The target is a yeast cell wall synthesis Kre9/Knh1-like N-terminal domain-containing protein from Agaricales.

Target sequence: MFLKSLTALALASFSAARIILQVPTNPVVGAETDINWSSDSASDPQSFTLFLLDANNLPFGLSANFGEVETSTGGTTVTIPSTVHEGQYVLRAVNSTSVDFVFATSPQFDITT

Starting minibinder sequence: QREYSRVATLLVYAGGRTFYVSIGRLKDDPNQYDVAVNDEDGREVFATVPAEPIADGLARLTKVFETPDDRFTVTIRFRADGDLSGARATIEFQ

In silico complex, binder last:
């Protein structure tokens, strides 16, 4: 009885991750690009995997896997692969072992050549 | 334009490479599934594939993809009711 109550209280107090992915400044195909985020919730994961997705092919359209990053760093520098096309994209922060679990999605932005 | 009643994305390691297998059950035709396979460079193959019921309340779809560099078969198994939460995918190179 008390264990179920504690579990219910813990579930009721659980908040979603509060990672907020920022739109990259002037991202260019083939170039290094700074990606930044904020994280200030106790519920935030210690790390996440950073995806680039084609905004016009959602829910599909994985265009790059930038790899796992530490949440606490607040940013990373990536290279936009030369295989990425000019177009509209979003960033997605996902659970590295269960990539369907999404912590955050950025606003849409353009990548140019 | 296309709407999905269920979606999933799965990591698949095959041939020393990492693939992302995405599947969406079509809302307007629930016997059909959109399947995409992306490599680490974002190259994508895509098809609409029917699923077949198999034993034990499961369903399976199978699709052969060809690119200039590869020929491979994707097999995805999931619950026959189209619940993709436990889906599993394999890739087999020819």
């Amino acid at each position: 009885m008390f264990l179920k109550s504690l579990t219910a209280l813990a579930l009721a107090s659980f908040s979603a991750a509060r990672i907020i992915l920022q739109v990259p400044t002037n991202p260019v195909v083939g170039a290094e690009t700074d990606i930044n985020w904020s994280s200030d919730s106790a519920s935030d994961p210690q790390s996440f995997t950073l995806f680039l997705l084609d905004a016009n092919n959602l829910p599909f359209g994985l265009s790059a896997n930038f790899g796992e990053v530490e949440t606490s760093t607040g940013g990373t520098t990536v290279t936009i692969p030369s295989t990425v096309h000019e177009g509209q994209y979003v960033l997605r922060a996902v659970n590295s072992t269960s990539v369907d679990f999404v912590f955050a999605t950025s606003p849409q932005f353009d990548i140019t050549t | 334009q296309r709407e999905y009643s269920r979606v999933a994305t799965l990591l698949v390691y095959a041939g020393g490479r990492t693939f992302y297998v995405s599947i969406g059950r079509l809302k307007d035709d629930p016997n059909q599934y959109d399947v995409a396979v992306n490599d680490e460079d974002g190259r994508e193959v895509f098809a609409t594939v029917p699923a077949e019921p198999i034993a034990d309340g499961l369903a399976r779809l199978t699709k052969v993809f060809e690119t200039p560099d590869d020929r491979f078969t994707v097999t995805i198994r999931f619950r026959a009711d189209g619940d993709l939460s436990g889906a599993r995918a394999t890739i087999e190179f020819q």

Every structure and outcome here is computed rather than measured, and each effect comes from comparing predicted interfaces.

Q: The first parent is the starting binder, whose L11, on strand 1, only grazes target S96 and V99. What is the predicted effect of L11T on binding?

A: Negative. The variant has no reliable pose on the target, and the parent stays. Threonine is shorter and more polar than leucine, so this position may need a larger hydrophobic side chain.

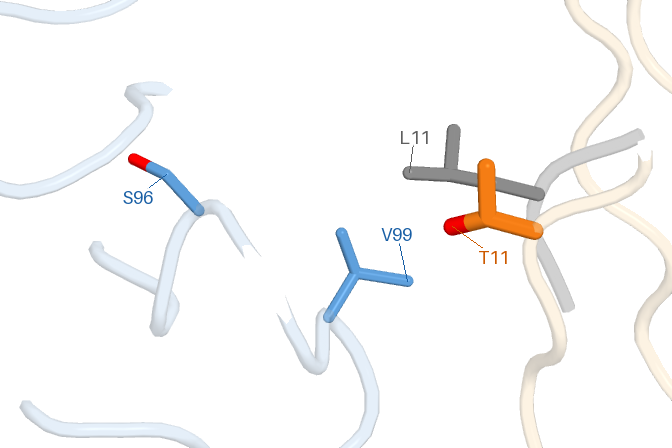
L11T near target S96 and V99, with the old side chain gray, the new one orange and target residues blue. Here and below, any dashes link polar atoms that lie close in one sampled model; some don't hold up in repeat predictions, and the text doesn't count them.

Q: Binder F46, on strand 4, makes no steady contact with the target. True or false: F46W is predicted to cost some binding.

A: True; predicted binding falls, and the mutation is dropped. The variant cannot be placed with confidence. The contacts do not explain this, though the larger ring might disturb the binder's own packing.

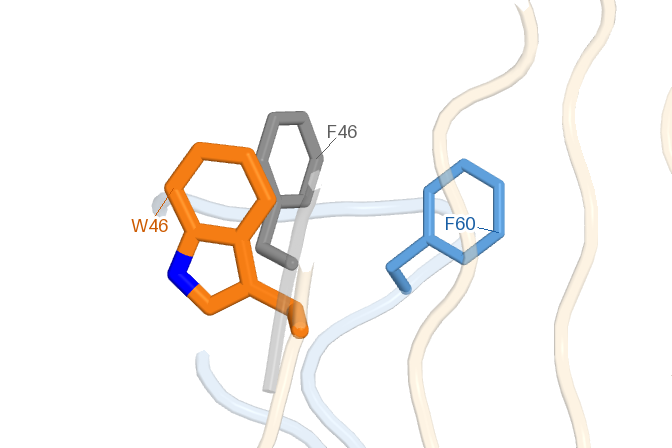
F46W, shown with target F60.

Q: Binder A8, on strand 1, brushes target D100. Does A8L reduce predicted binding?

A: No, it holds about level, and the parent is kept. Leucine does pack against D100, but a hydrophobic side chain probably gains little from an acidic partner.

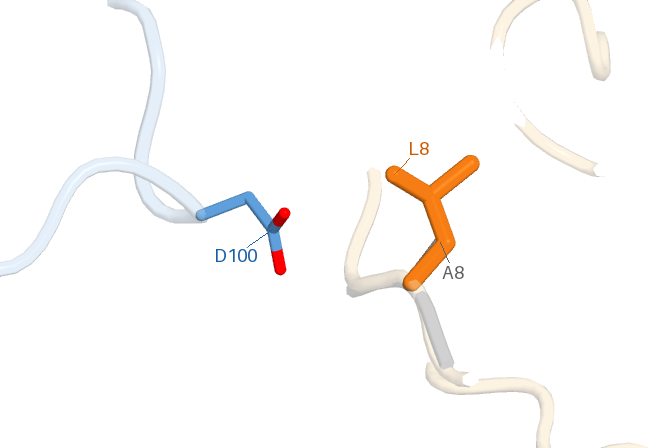
A8L beside target D100.

Q: Binder L10, on strand 1, has no steady target contact, while S22, on strand 2, rests against target F60. Would L10F/S22A likely compromise the binder's hold?

A: Unlikely; the predicted hold tightens greatly, and this variant becomes the parent. F10 just reaches target V99, and A22 stays against F60. Binder T9 gains a hydrogen bond to target D100 but stops packing on V99, and binder L11 now meets target F51. Binder Y20 trades its contacts with target N65 for a hydrogen bond to the backbone of target P59.

Alanine may suit the F60 ring better than polar serine, and F10 may help reseat strand 1, but neither mutation can be credited alone.

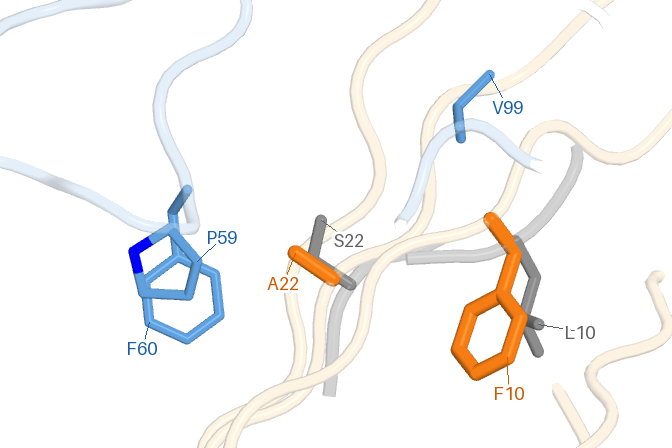
L10F/S22A with target P59, F60 and V99.

Q: Binder E3 lies in the N-terminal loop, without steady target contact. Predict the consequence of E3K for target engagement.

A: Probably stronger engagement, and K3 is carried forward. Lysine has no steady contact either, but binder T9 now packs on target P59, and binder E40 lies against target N65, forming a backbone-to-backbone hydrogen bond. Binder Y4 leaves P59, and binder E44 loses a hydrogen bond to the backbone of target G61. The benefit appears indirect, perhaps through overall charge or a shift in pose.

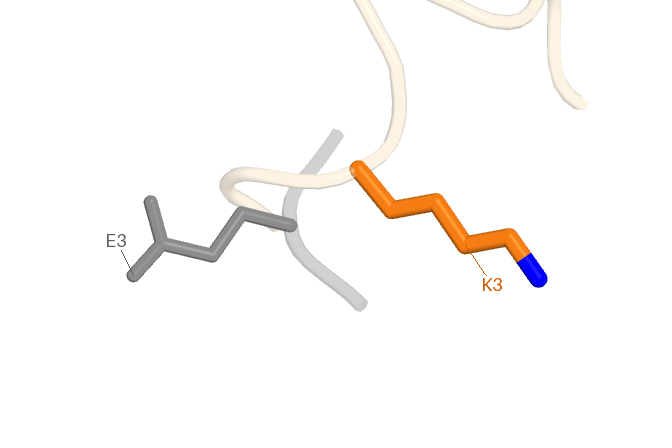
E3K, with no target residue close enough to be drawn.

Q: Binder Y4, in the same loop, leans on target F60. What does Y4F do to predicted affinity?

A: It raises it, and the variant becomes the parent. F4 still packs on F60, so the contacts do not explain the gain. The only chemical difference is the missing hydroxyl, which may have been poorly accommodated.

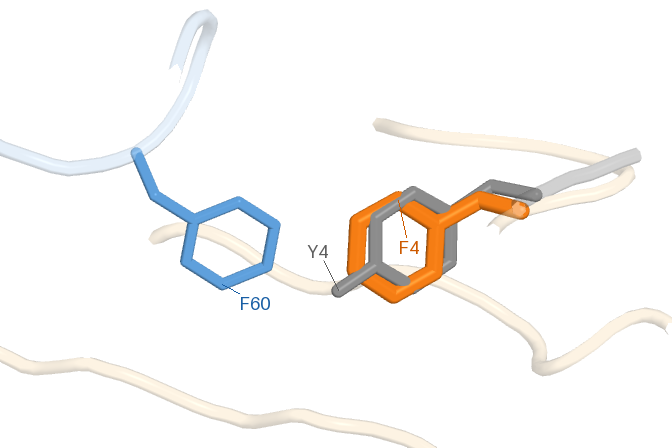
Y4F beside target F60.

Q: Binder A36, on strand 3, also sits against target F60. How is A36R expected to affect binding?

A: Negatively, and by a large margin, so alanine stays. R36 still contacts F60, but neighbouring binder D34 no longer does. A long, charged side chain probably crowds the space that the target's ring occupies.

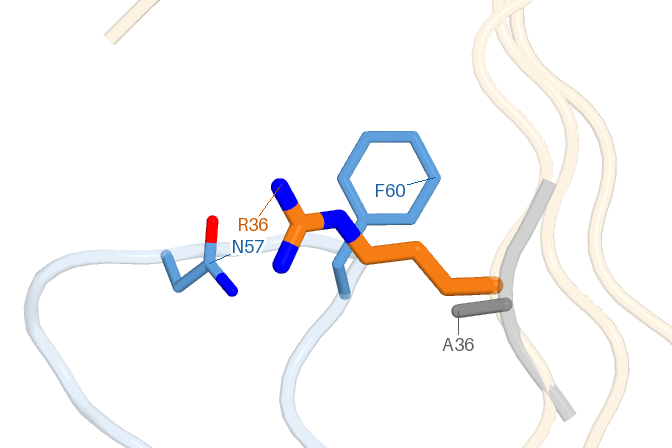
A36R with target N57 and F60.

Q: Binder Y20, on strand 2, packs against target F51 and L62 and hydrogen-bonds to the backbone of target P59. True or false: Y20V would give up some predicted binding.

A: True, and a great deal of it. No dependable pose emerges, and tyrosine is retained. Valine is hydrophobic, but it probably cannot span F51 and L62, and it has no hydroxyl to offer P59.

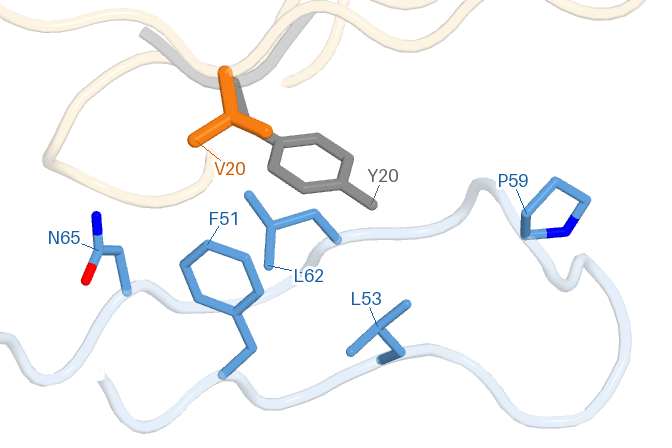
Y20V among target F51, L53, P59, L62 and N65.

Q: Binder A22, on strand 2, and D34, on strand 3, both touch target F60. Does A22E/D34A reduce modelled binding?

A: Yes, sharply. The variant has no convincing placement, and the parent stands. Glutamate may bring too much bulk and charge against the F60 ring, while alanine at 34 may fall short of it. Either mutation, or both, could be responsible.

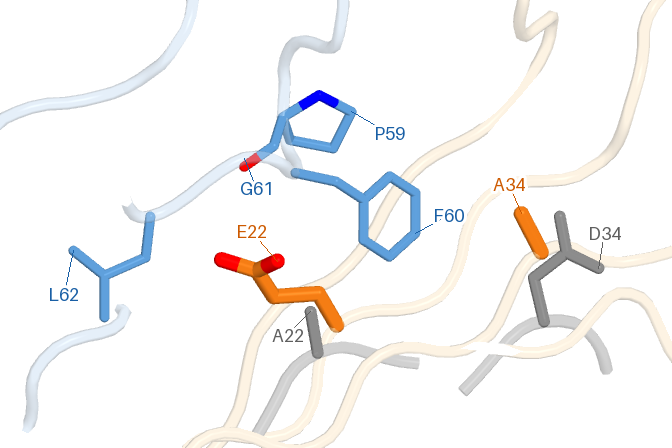
A22E/D34A with target P59, F60, G61 and L62.

Q: Binder G24, on strand 2, makes only glancing contact with target F60. Is G24A likely to compromise the hold on the target?

A: Yes, the predicted hold is much weaker, so glycine stays. The new methyl group packs on F60, binder F4 reaches target P59, and binder E44 hydrogen-bonds to target N57 and the backbone of G61. However, binder T9 and Y20 lose their contacts with P59, and binder E40 stops packing on target N65. Glycine seems to leave room for F60, and filling that room may push the partners out of alignment.

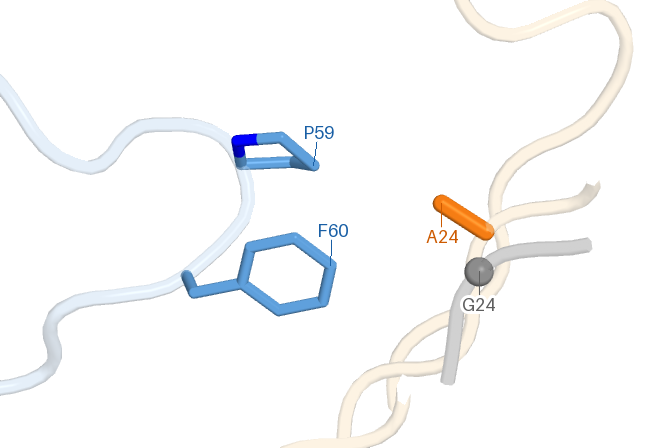
G24A with target P59 and F60.

Q: Binder E40, in the loop between strands 3 and 4, packs on target N65 and shares a backbone hydrogen bond with it. Predict what E40I means for engagement.

A: Probably far weaker engagement, and the mutation is discarded. I40 scarcely touches N65. Binder E44 gains a hydrogen bond to the backbone of target G61, but binder D41 and R43 come away from target P81 and T83, respectively, and binder G42 loses its backbone pairing with target S63. A branched hydrophobic residue may not support the loop shape these contacts need.

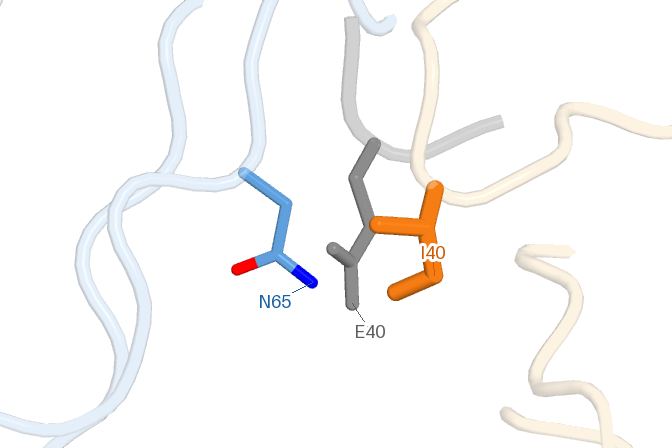
E40I beside target N65.

Q: Binder T9 packs on target P59 and hydrogen-bonds to target D100 through both backbone and side chain. Its neighbour F10 grazes target V99. What does T9E/F10M do to computed affinity?

A: It lowers it greatly, and the parent is unchanged. The variant finds no trustworthy pose. Glutamate would replace a hydrogen-bond donor with a negative charge beside acidic D100, a plausible cause, although the loss of the F10 ring may also matter.

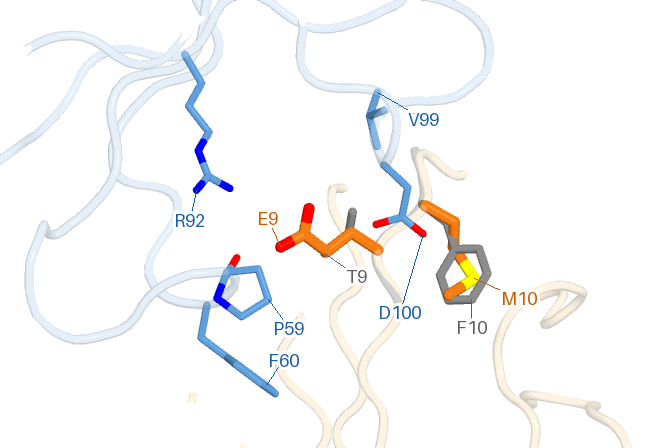
T9E/F10M laid onto the parent's pose, with target P59, F60, R92, V99 and D100.

Q: Binder E40 still has its packing and backbone bond with target N65. What effect is predicted for E40L?

A: Negative, strongly so, and glutamate remains. L40 only skims target L62 and N65. Binder Y20, A22 and E44 gain contacts with target V99, P59 and G61, respectively, but binder L11 leaves target F51, and binder D41 loses both P81 and T83 on the target. Leucine fares poorly just as isoleucine does, suggesting that this loop prefers a polar residue, whatever the branching.

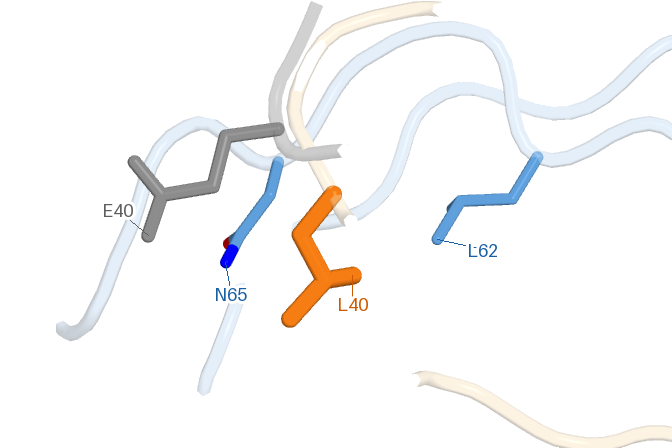
E40L with target L62 and N65.

Q: In the current parent, binder L11 packs against target F51 and V99. True or false: L11R is expected to sacrifice some binding.

A: True; the predicted loss is large, and leucine is kept. The variant's position on the target is uncertain. Arginine would bring a charge to two nonpolar partners. Together with L11T, this suggests that position 11 needs hydrophobicity, which length alone cannot replace.

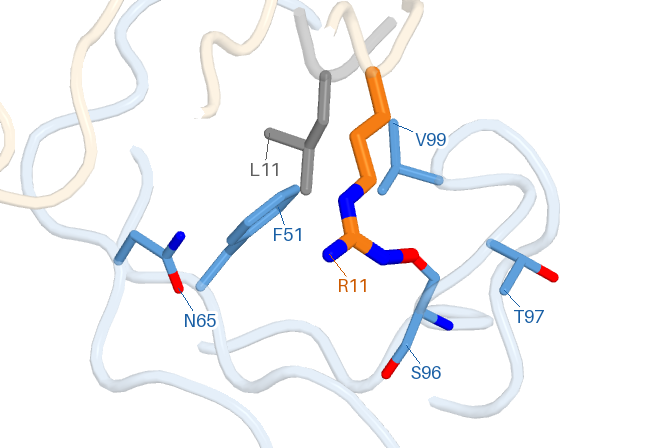
L11R with target F51, N65, S96, T97 and V99.

Q: Binder F4, in the N-terminal loop, lies against target F60. Does F4N reduce predicted binding?

A: No, it stays about the same, and the parent keeps F4. Asparagine makes only light contact with F60, so ring packing from this loop seems dispensable. The earlier gain from Y4F may therefore owe more to removing tyrosine than to any special fit of phenylalanine.

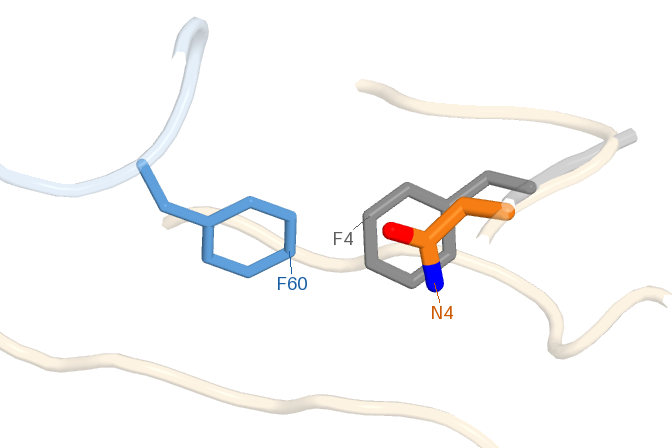
F4N beside target F60.

Q: Binder E44, on strand 4, lightly touches target G61. Would E44P be likely to loosen the binder's hold?

A: Yes, the modelled hold loosens greatly, and the mutation is dropped. P44 has no steady target contact, binder E40 loses its packing and backbone bond with target N65, and binder D41 leaves target P81. Proline lacks a backbone NH and restricts the chain, so it probably distorts the strand and the loop before it.

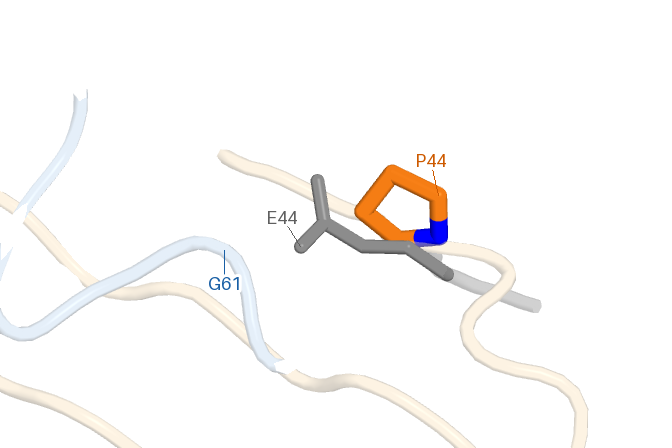
E44P near target G61.

The best design overall carries E3K/Y4F/L10F/S22A. It is predicted to bind far better than the starting binder, with a confidently modelled interface.

Final sequence: QRKFSRVATFLVYAGGRTFYVAIGRLKDDPNQYDVAVNDEDGREVFATVPAEPIADGLARLTKVFETPDDRFTVTIRFRADGDLSGARATIEFQ

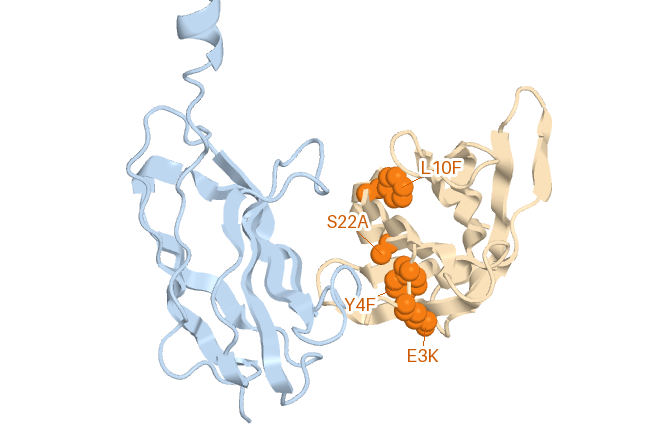
The final complex, with the target pale blue, the binder pale orange and the side chains that differ from the start as orange spheres.

The predictions favor a binder that leaves room for target F60, with small residues at binder positions 22, 24 and 36 and D34 alongside. Against target F51, L62 and V99, they favor hydrophobic packing from binder L11 and Y20, with the tyrosine also bonding to the backbone of target P59. Binder V7 and T9 cover that proline, T9 offers hydrogen bonds to target D100, and binder N38 bonds to the backbone of target L62. Binder residues 40 to 43 complete the interface along target S63, N65, P81 and T83, with glutamate preferred at 40. Away from steady contact, lysine is favored over glutamate at binder position 3, while positions 4 and 8 allow some variation.

The predictions argue against added bulk around target F60, polar or charged residues at binder position 11, a small side chain at 20, branched hydrophobic residues at 40, proline at 44 and tryptophan at 46. Acidic residues at 9 and 22 also look unfavorable, though each appears only in a double mutation.